User: An arginine on a helix of bacterial 2-iminobutanoate/2-iminopropanoate deaminase lies within reach of all three CDR loops of a designed nanobody.

The target is: MKVVHSDKAPKALGPYAQAIETNGMIFCSGQTGIDPATNTLVDGLEAQTRQVLSNLGVVLQEAGSSPSRVIKTTVFLADMQDFPVMNEIYGEFFGEHKPARTTVQVAGLPLDARVEIECIALAG

The starting nanobody is: EVKLVESGGGLVQPGGSLRLSCAASGFAVKFYTVGWYRQTPGKQRDLVADIKFFGVINYGDSVKGRFTISRDNTKNTVYLQMNSLKPEDTAVYYCARIVLRGGEWVFYWGQGTQVTVSS

Predicted structure:
């Protein structure tokens, strides 16, 4: 079991890792729209979604993986009405690749974030 | 309004170097895919290089190892360093912001800058 950590992603400020690699798979913690340079949540749904996916991309790269190797995502939305904006940016991130996906509305997210995304990927 | 302004083009001898700049306004380059394309008369615009909003960089096959794309988020500018220039690199170079809207890739183009490599 290997703990994945990048200084280019938000620090894990709690009892969790950015990702765990085991058995040829990478289990990435959910990311919110926290800017790793400021450690603050960026303003607005579009910026938060782009930051979420950028943070996941950094963690994947640290683990020797990439967006094209992601097999499952889970998208958590504070409001399902945000789905269309999330979905377009999600499409920009994955391109032609289509991971299995769950999308749900939740009662709340850390720091009142509007979106959080976690993923499972194949190791490099 | 989204605006992209290219600069740094010009005339250069084979083997020379140029640095192109793409100054962006109306959006932060940190959060968007921005790329360089080039076009010769009568042909379509071809990818030279892009930086995805999530940091991944891609190059066209003919420029790998010679060109380097980078961005400076504090200046909101994307650069293309072009080394070992060849006559076949002669083209109008365009900067673009690329997004997905309604299932289609949408390009927001600058006006272009001419690069001429004279033999």
């Amino acid at each position: 079991m290997k703990v994945v950590h990048s200084d280019k992603a938000p620090k894990a400020l709690g009892p969790y890792a950015q990702a765990i690699e085991t058995n040829g798979m990478i289990f990435c913690s959910g990311q919110t729209g926290i800017d790793p340079a400021t450690n603050t949540l960026v303003d607005g749904l579009e910026a938060q979604t782009r930051q979420v996916l950028s943070n996941l991309g950094v963690v994947l790269q640290e683990a020797g993986s990439s967006p094209s190797r992601v097999i499952k995502t889970t998208v958590f939305l504070a409001d399902m009405q945000d789905f269309p904006v999330m979905n377009e940016i999600y499409g920009e991130f994955f391109g032609e690749h289509k991971p299995a996906r769950t999308t749900v509305q939740v009662a709340g997210l850390p720091l009142d974030a509007r979106v959080e995304i976690e993923c499972i990927a194949l190791a490099g | 309004e989204v605006k992209l302004v290219e600069s740094g083009g010009g005339l250069v001898q084979p083997g020379g170097s140029l640095r192109l700049s793409c100054a962006a306004s109306g959006f932060a380059v940190k959060f968007y895919t921005v790329g360089w394309y080039r076009q010769t008369p009568g042909k379509q615009r071809d990818l030279v290089a892009d930086i995805k909003f999530f940091g991944v960089i891609n190059y066209g096959d003919s420029v790998k190892g010679r060109f380097t794309i980078s961005r400076d988020n504090t200046k909101n500018t994307v650069y293309l360093q072009m080394n070992s220039l060849k006559p076949e690199d002669t083209a109008v170079y365009y900067c673009a912001r690329i997004v997905l809207r309604g299932g289609e890739w949408v390009f927001y183009w600058g006006q272009g800058t001419q690069v001429t490599v004279s033999s």

How do they meet?

Advisor: All structures and outcomes here are in silico predictions, not measurements. With each chain numbered sequentially, rather than by an antibody scheme, that arginine is the target's Arg50. The binder's Phe31 and Tyr32 in CDR1 and Phe53 in CDR2 rest against it, while CDR3 reaches the target's Glu46, Glu88 and Glu92.

User: What happens with the binder mutations F53Y and F54T together?

Advisor: Phe53 sits among the target's Arg50, Leu53, Ile89, Glu92 and Phe93, with a backbone hydrogen bond to Ser54. Its CDR2 neighbour Phe54 touches target Ser54, Pro67 and Phe93. The pair ranks far lower than the start, with no reliable bound arrangement. An added hydroxyl in greasy surroundings or the loss of a ring could be responsible.

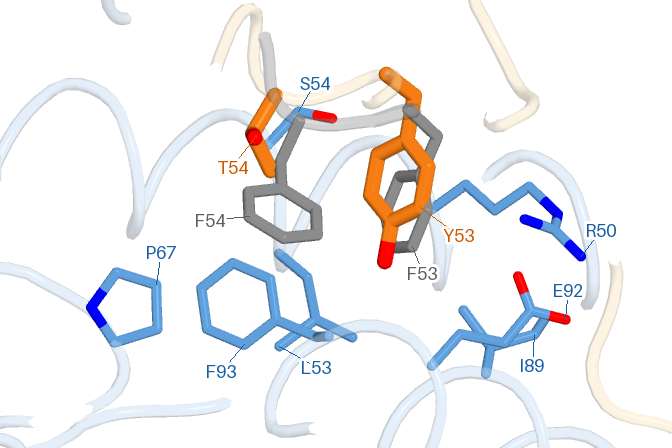
F53Y and F54T laid onto the earlier pose, with old side chains gray, new ones orange, and target residues including Arg50, Pro67 and Phe93 blue. These views use one predicted model apiece and draw its polar contacts as dashes; the text counts only contacts that most of the models share.

User: And G102E in CDR3?

Advisor: Gly102 makes a backbone hydrogen bond to target Glu88. The mutation is predicted to be neutral and is not kept. Glutamate makes the same bond, which probably depends little on the side chain.

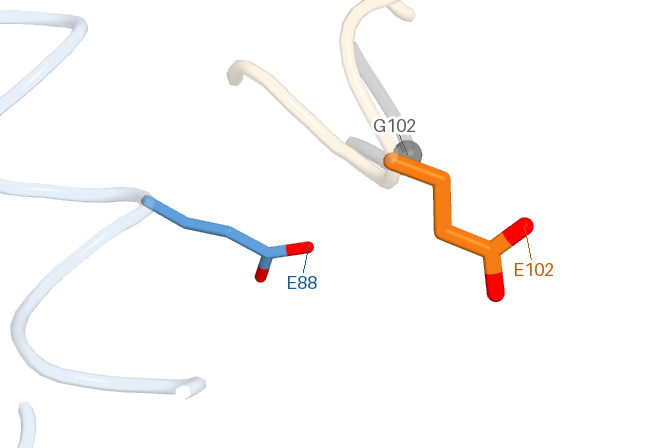
G102E beside target Glu88.

User: How about F31W with F54Y?

Advisor: Phe31 leans on target Arg50 and forms a backbone hydrogen bond with it, while Phe54 covers target Ser54, Pro67 and Phe93. This step underperforms in silico. Trp31 keeps its predecessor's contacts and adds target Val42 and Ala47, whereas Tyr54 loses Pro67. Neither mutation can be blamed alone.

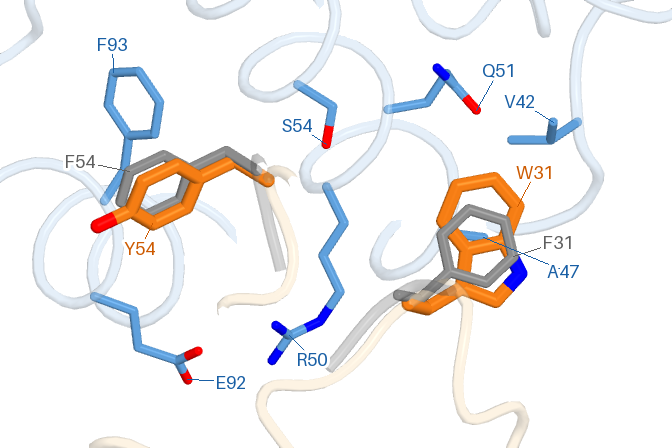
F31W and F54Y with target Val42, Ala47, Arg50, Ser54 and Phe93.

User: What does Y32D do?

Advisor: Tyr32 hydrogen-bonds to target Glu46 and lies against Arg50. Aspartate is predicted to be strongly deleterious, leaving the binder's placement uncertain. It removes the ring and would probably put negative charge near Glu46.

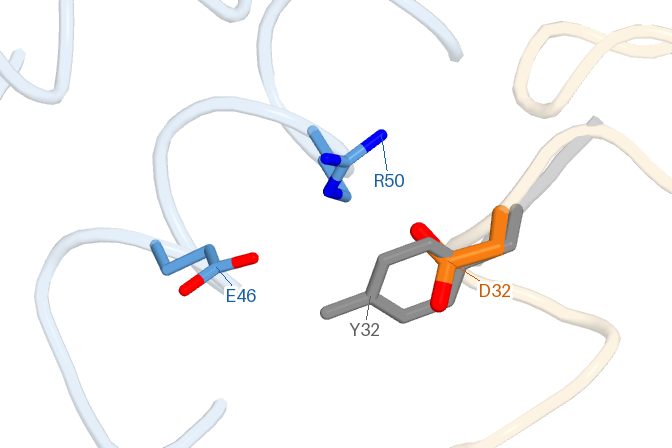
Y32D near target Glu46 and Arg50.

User: What about K30R in CDR1?

Advisor: Lys30 forms a salt bridge with Asp35 in a target loop. The variant ranks higher and becomes the current lead. Arg30 keeps the bridge and adds a hydrogen bond to target Gln51, plausibly because its broad guanidinium group can serve both partners.

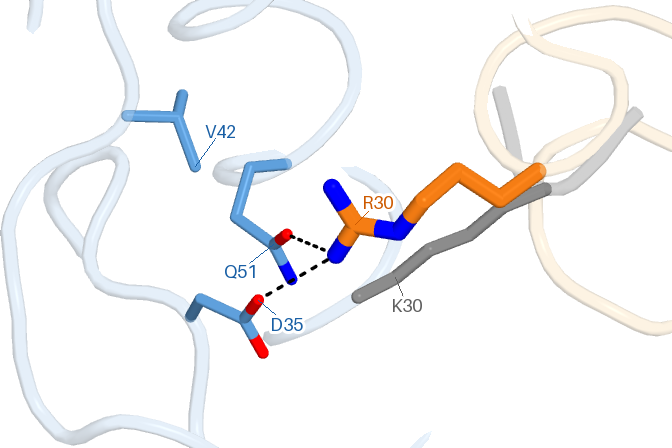
K30R with target Asp35, Val42 and Gln51.

User: On that background, how do F53I and L100H fare?

Advisor: Phe53 occupies the patch around target Leu53, Ile89 and Phe93. Leu100 in CDR3 rests on target Gly91 and Glu92, with a backbone hydrogen bond to the latter. The combination ranks far below the current lead, and no dependable complex emerges. Either a branched replacement for the ring or a more polar replacement for leucine might disturb the fit.

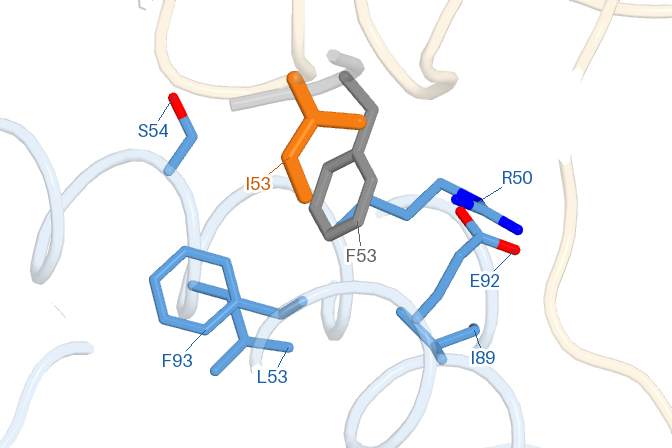
F53I among target Arg50, Leu53, Ile89 and Phe93.

User: And Y32M?

Advisor: In the current lead, Tyr32 lies against target Glu46 and Arg50 and hydrogen-bonds to the glutamate. Methionine underperforms badly in silico. It still touches Arg50 but loses Glu46, suggesting that hydrophobic bulk cannot replace a ring bearing a hydroxyl.

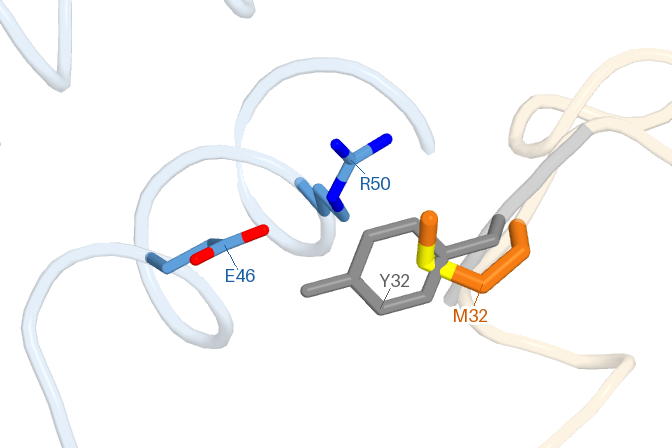
Y32M beside target Glu46 and Arg50.

User: Suppose Y32R is paired with F53Y?

Advisor: Both original rings touch target Arg50, with Tyr32 also reaching Glu46 and Phe53 the hydrophobic patch. The prediction is that this is very harmful, and the binding geometry is unresolved. Arg32 might be repelled by Arg50, and the Tyr53 hydroxyl might be hard to bury, but their effects cannot be separated.

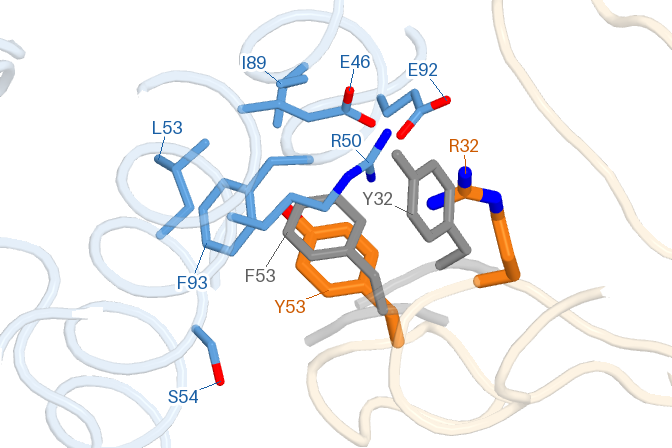
Y32R and F53Y with target Glu46, Arg50, Ile89 and Phe93.

User: What comes of L100D?

Advisor: Leu100 lies over target Gly91 and Glu92. With aspartate, the design ranks much lower and has no trustworthy pose. A likely cause is the exchange of nonpolar contact for negative charge beside the target's acidic Glu88 and Glu92.

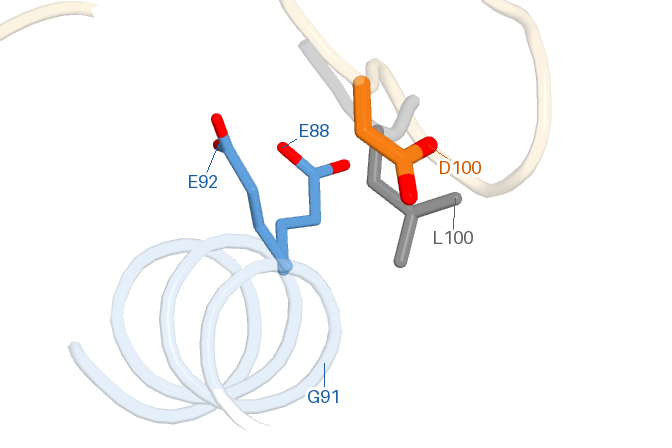
L100D near target Glu88, Gly91 and Glu92.

User: How does F54V compare?

Advisor: Phe54 contacts target Ser54 and Phe93 in the current lead. Valine is predicted to be highly deleterious. Its contacts cannot be assigned, but it may be too short to span those residues.

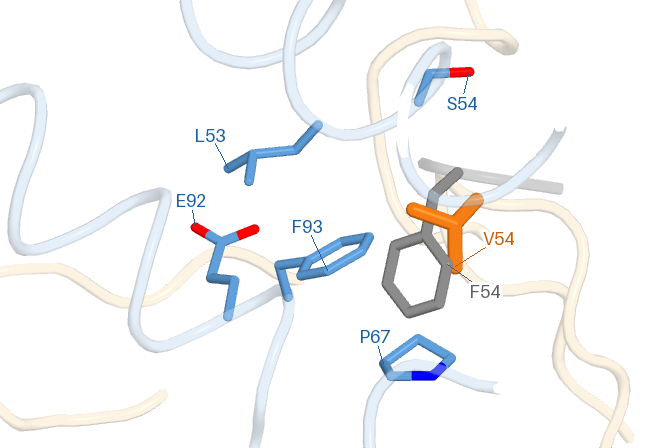
F54V with target Ser54, Pro67 and Phe93.

User: And next door, F53V?

Advisor: Phe53 bridges the target's Arg50 and Leu53 on one side and Ile89, Glu92 and Phe93 on the other. This step falls far down the ranking, without a credible docked position. Valine is hydrophobic too, so size and shape probably matter here.

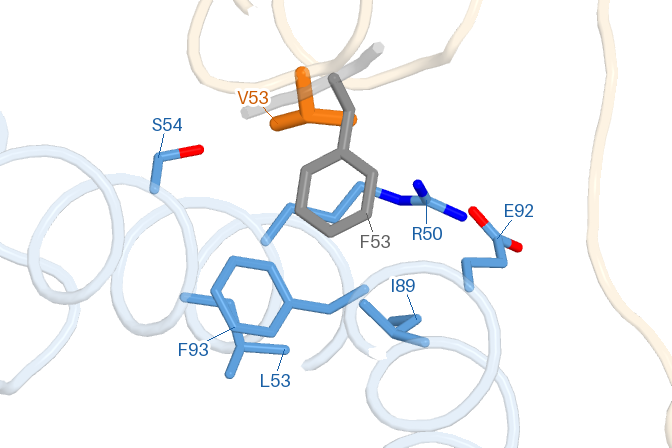
F53V laid onto the earlier pose, amid target Arg50, Leu53, Ile89 and Phe93.

User: What is the prediction for F54D?

Advisor: The Phe54 ring rests against target Ser54 and Phe93. Aspartate is expected to be very harmful, and no clear pose results. A small charged group is presumably a poor partner for the target's aromatic ring.

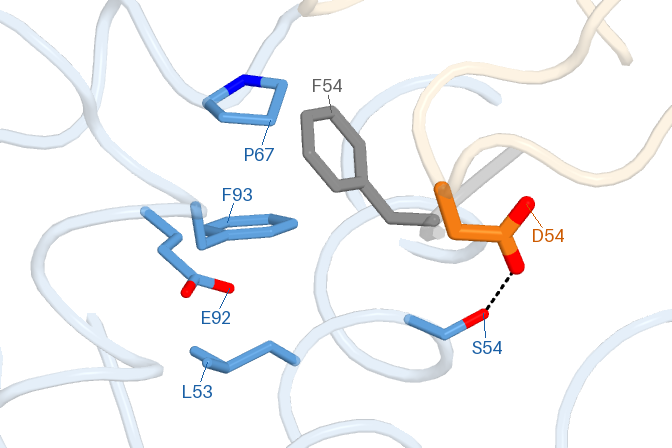
F54D near target Ser54, Pro67 and Phe93.

User: What about F31T?

Advisor: In the current lead, Phe31 touches target Val42, Ala47 and Arg50, with its backbone hydrogen bond to Arg50. Threonine ranks lower. It only grazes Arg50 and Gln51, and the binder's Phe53 loses its backbone hydrogen bond to target Ser54. The small polar side chain seems to leave this surface underfilled.

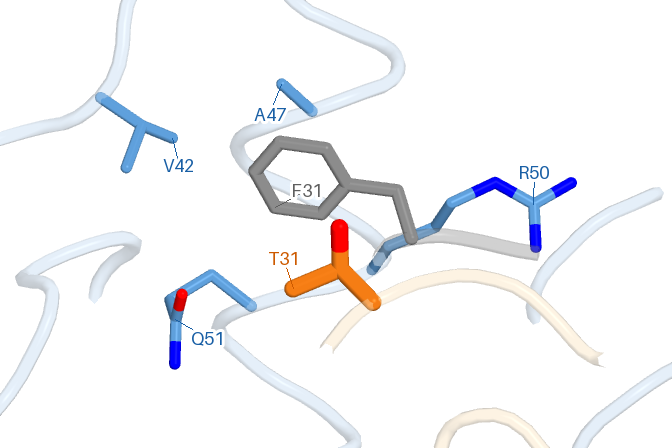
F31T with target Val42, Ala47, Arg50 and Gln51.

User: How do F54Y and V99S do together?

Advisor: Phe54 meets target Ser54 and Phe93, while Val99 in CDR3 just brushes target Arg50 and Glu92. In silico, the pair underperforms. Tyr54 keeps the same partners and Ser99 skims only Glu92, so the contacts do little to explain the drop.

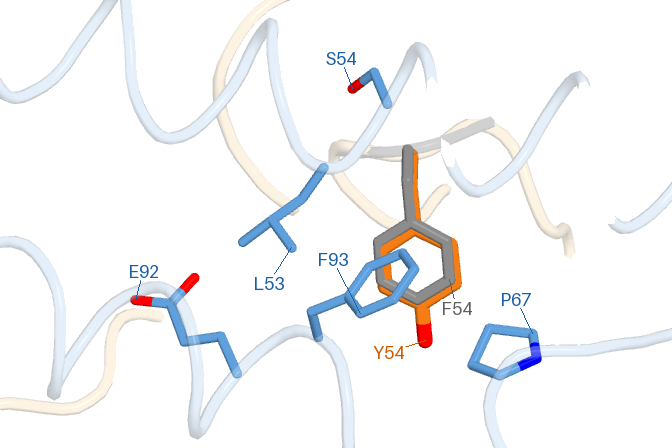
F54Y beside target Ser54 and Phe93.

User: And F53E?

Advisor: Phe53 nestles against target Leu53, Ile89 and Phe93, flanked by Arg50 and Glu92. Glutamate is predicted to be severely deleterious, with no settled placement. Burying a charge there probably costs more than any attraction to Arg50 repays.

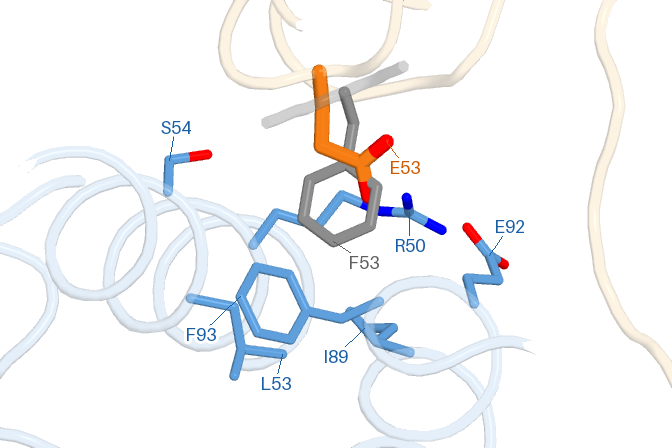
F53E laid onto the earlier pose, with target Arg50, Leu53, Ile89, Glu92 and Phe93.

User: What happens with F54W and F107H?

Advisor: Phe54 touches target Ser54 and Phe93, whereas Phe107 in CDR3 has no consistent target contact. This step is predicted to be beneficial, and both mutations join K30R in the current lead. Trp54 keeps both partners and adds target Glu92, while His107 also lacks a steady contact. The larger ring is a plausible explanation, but an indirect effect of His107 cannot be excluded.

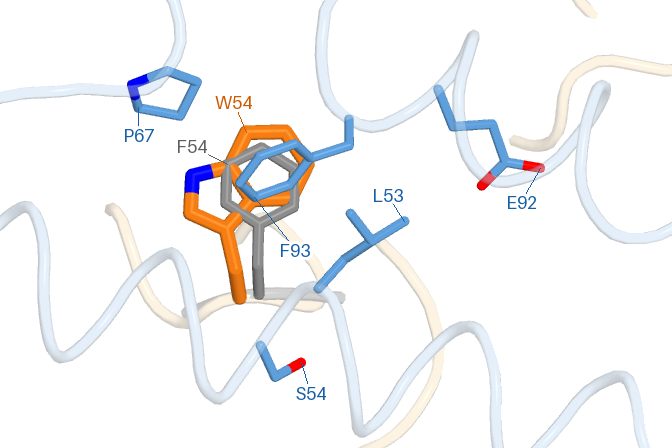
F54W with target Ser54, Pro67, Glu92 and Phe93.

User: From there, what does F31L do?

Advisor: Phe31 now rests on target Ala47 and Arg50, retaining the backbone hydrogen bond. Leucine outperforms it in silico and is carried forward. It preserves those contacts and adds target Gln51, although the binder's Trp54 loses contact with Glu92. A flexible aliphatic side chain may follow this helix surface better than a flat ring.

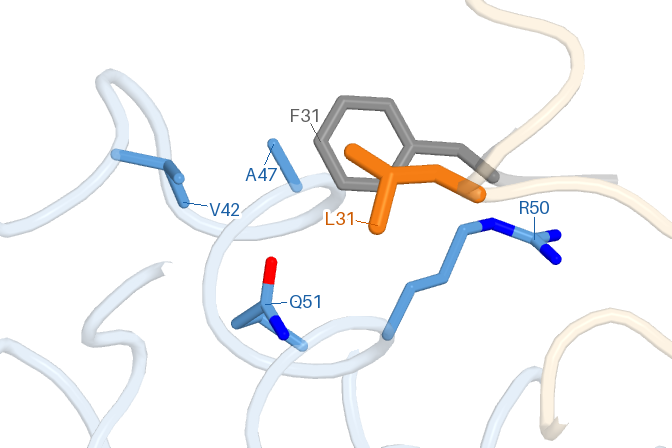
F31L among target Ala47, Arg50 and Gln51.

User: Which design ranks highest overall?

Advisor: The one carrying K30R, F31L, F54W and F107H, which ranks far above the start and has a confidently predicted interface.

Its sequence is: EVKLVESGGGLVQPGGSLRLSCAASGFAVRLYTVGWYRQTPGKQRDLVADIKFWGVINYGDSVKGRFTISRDNTKNTVYLQMNSLKPEDTAVYYCARIVLRGGEWVHYWGQGTQVTVSS

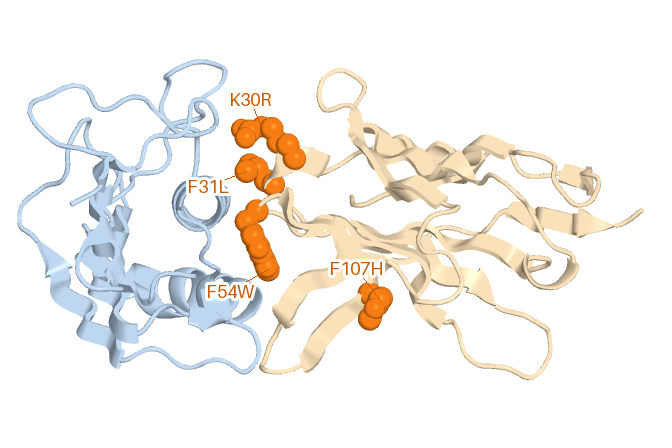
The whole final complex, with the target pale blue, the binder pale orange and side chains that differ from the start as orange spheres.

User: So what does this target want from a binder?

Advisor: The predictions favor a hydrophobic centre with polar anchors around it. In CDR2, they favor Phe53 against target Arg50, Leu53, Ile89 and Phe93, and a large aromatic at position 54 over target Ser54, Pro67 and Phe93. Tryptophan does best there, though it is only seen alongside His107.

In CDR1, they favor Arg30 for target Asp35 and Gln51, leucine at 31 along the helix, and Tyr32 to link target Glu46 and Arg50. In CDR3, they favor keeping Leu100 against target Gly91 and Glu92, while position 102 bonds through the backbone and accepts glycine or glutamate. The binder's Arg101 forms salt bridges with target Glu46 and Glu92, and its Trp105 touches Glu92, but neither is tested by mutation.

The predictions argue against acidic residues at binder positions 32, 53, 54 and 100, small side chains at 31, 53 and 54, and giving up the tyrosine at 32. Tyrosine at 53 or 54 also looks unpromising, although that evidence comes only from paired mutations.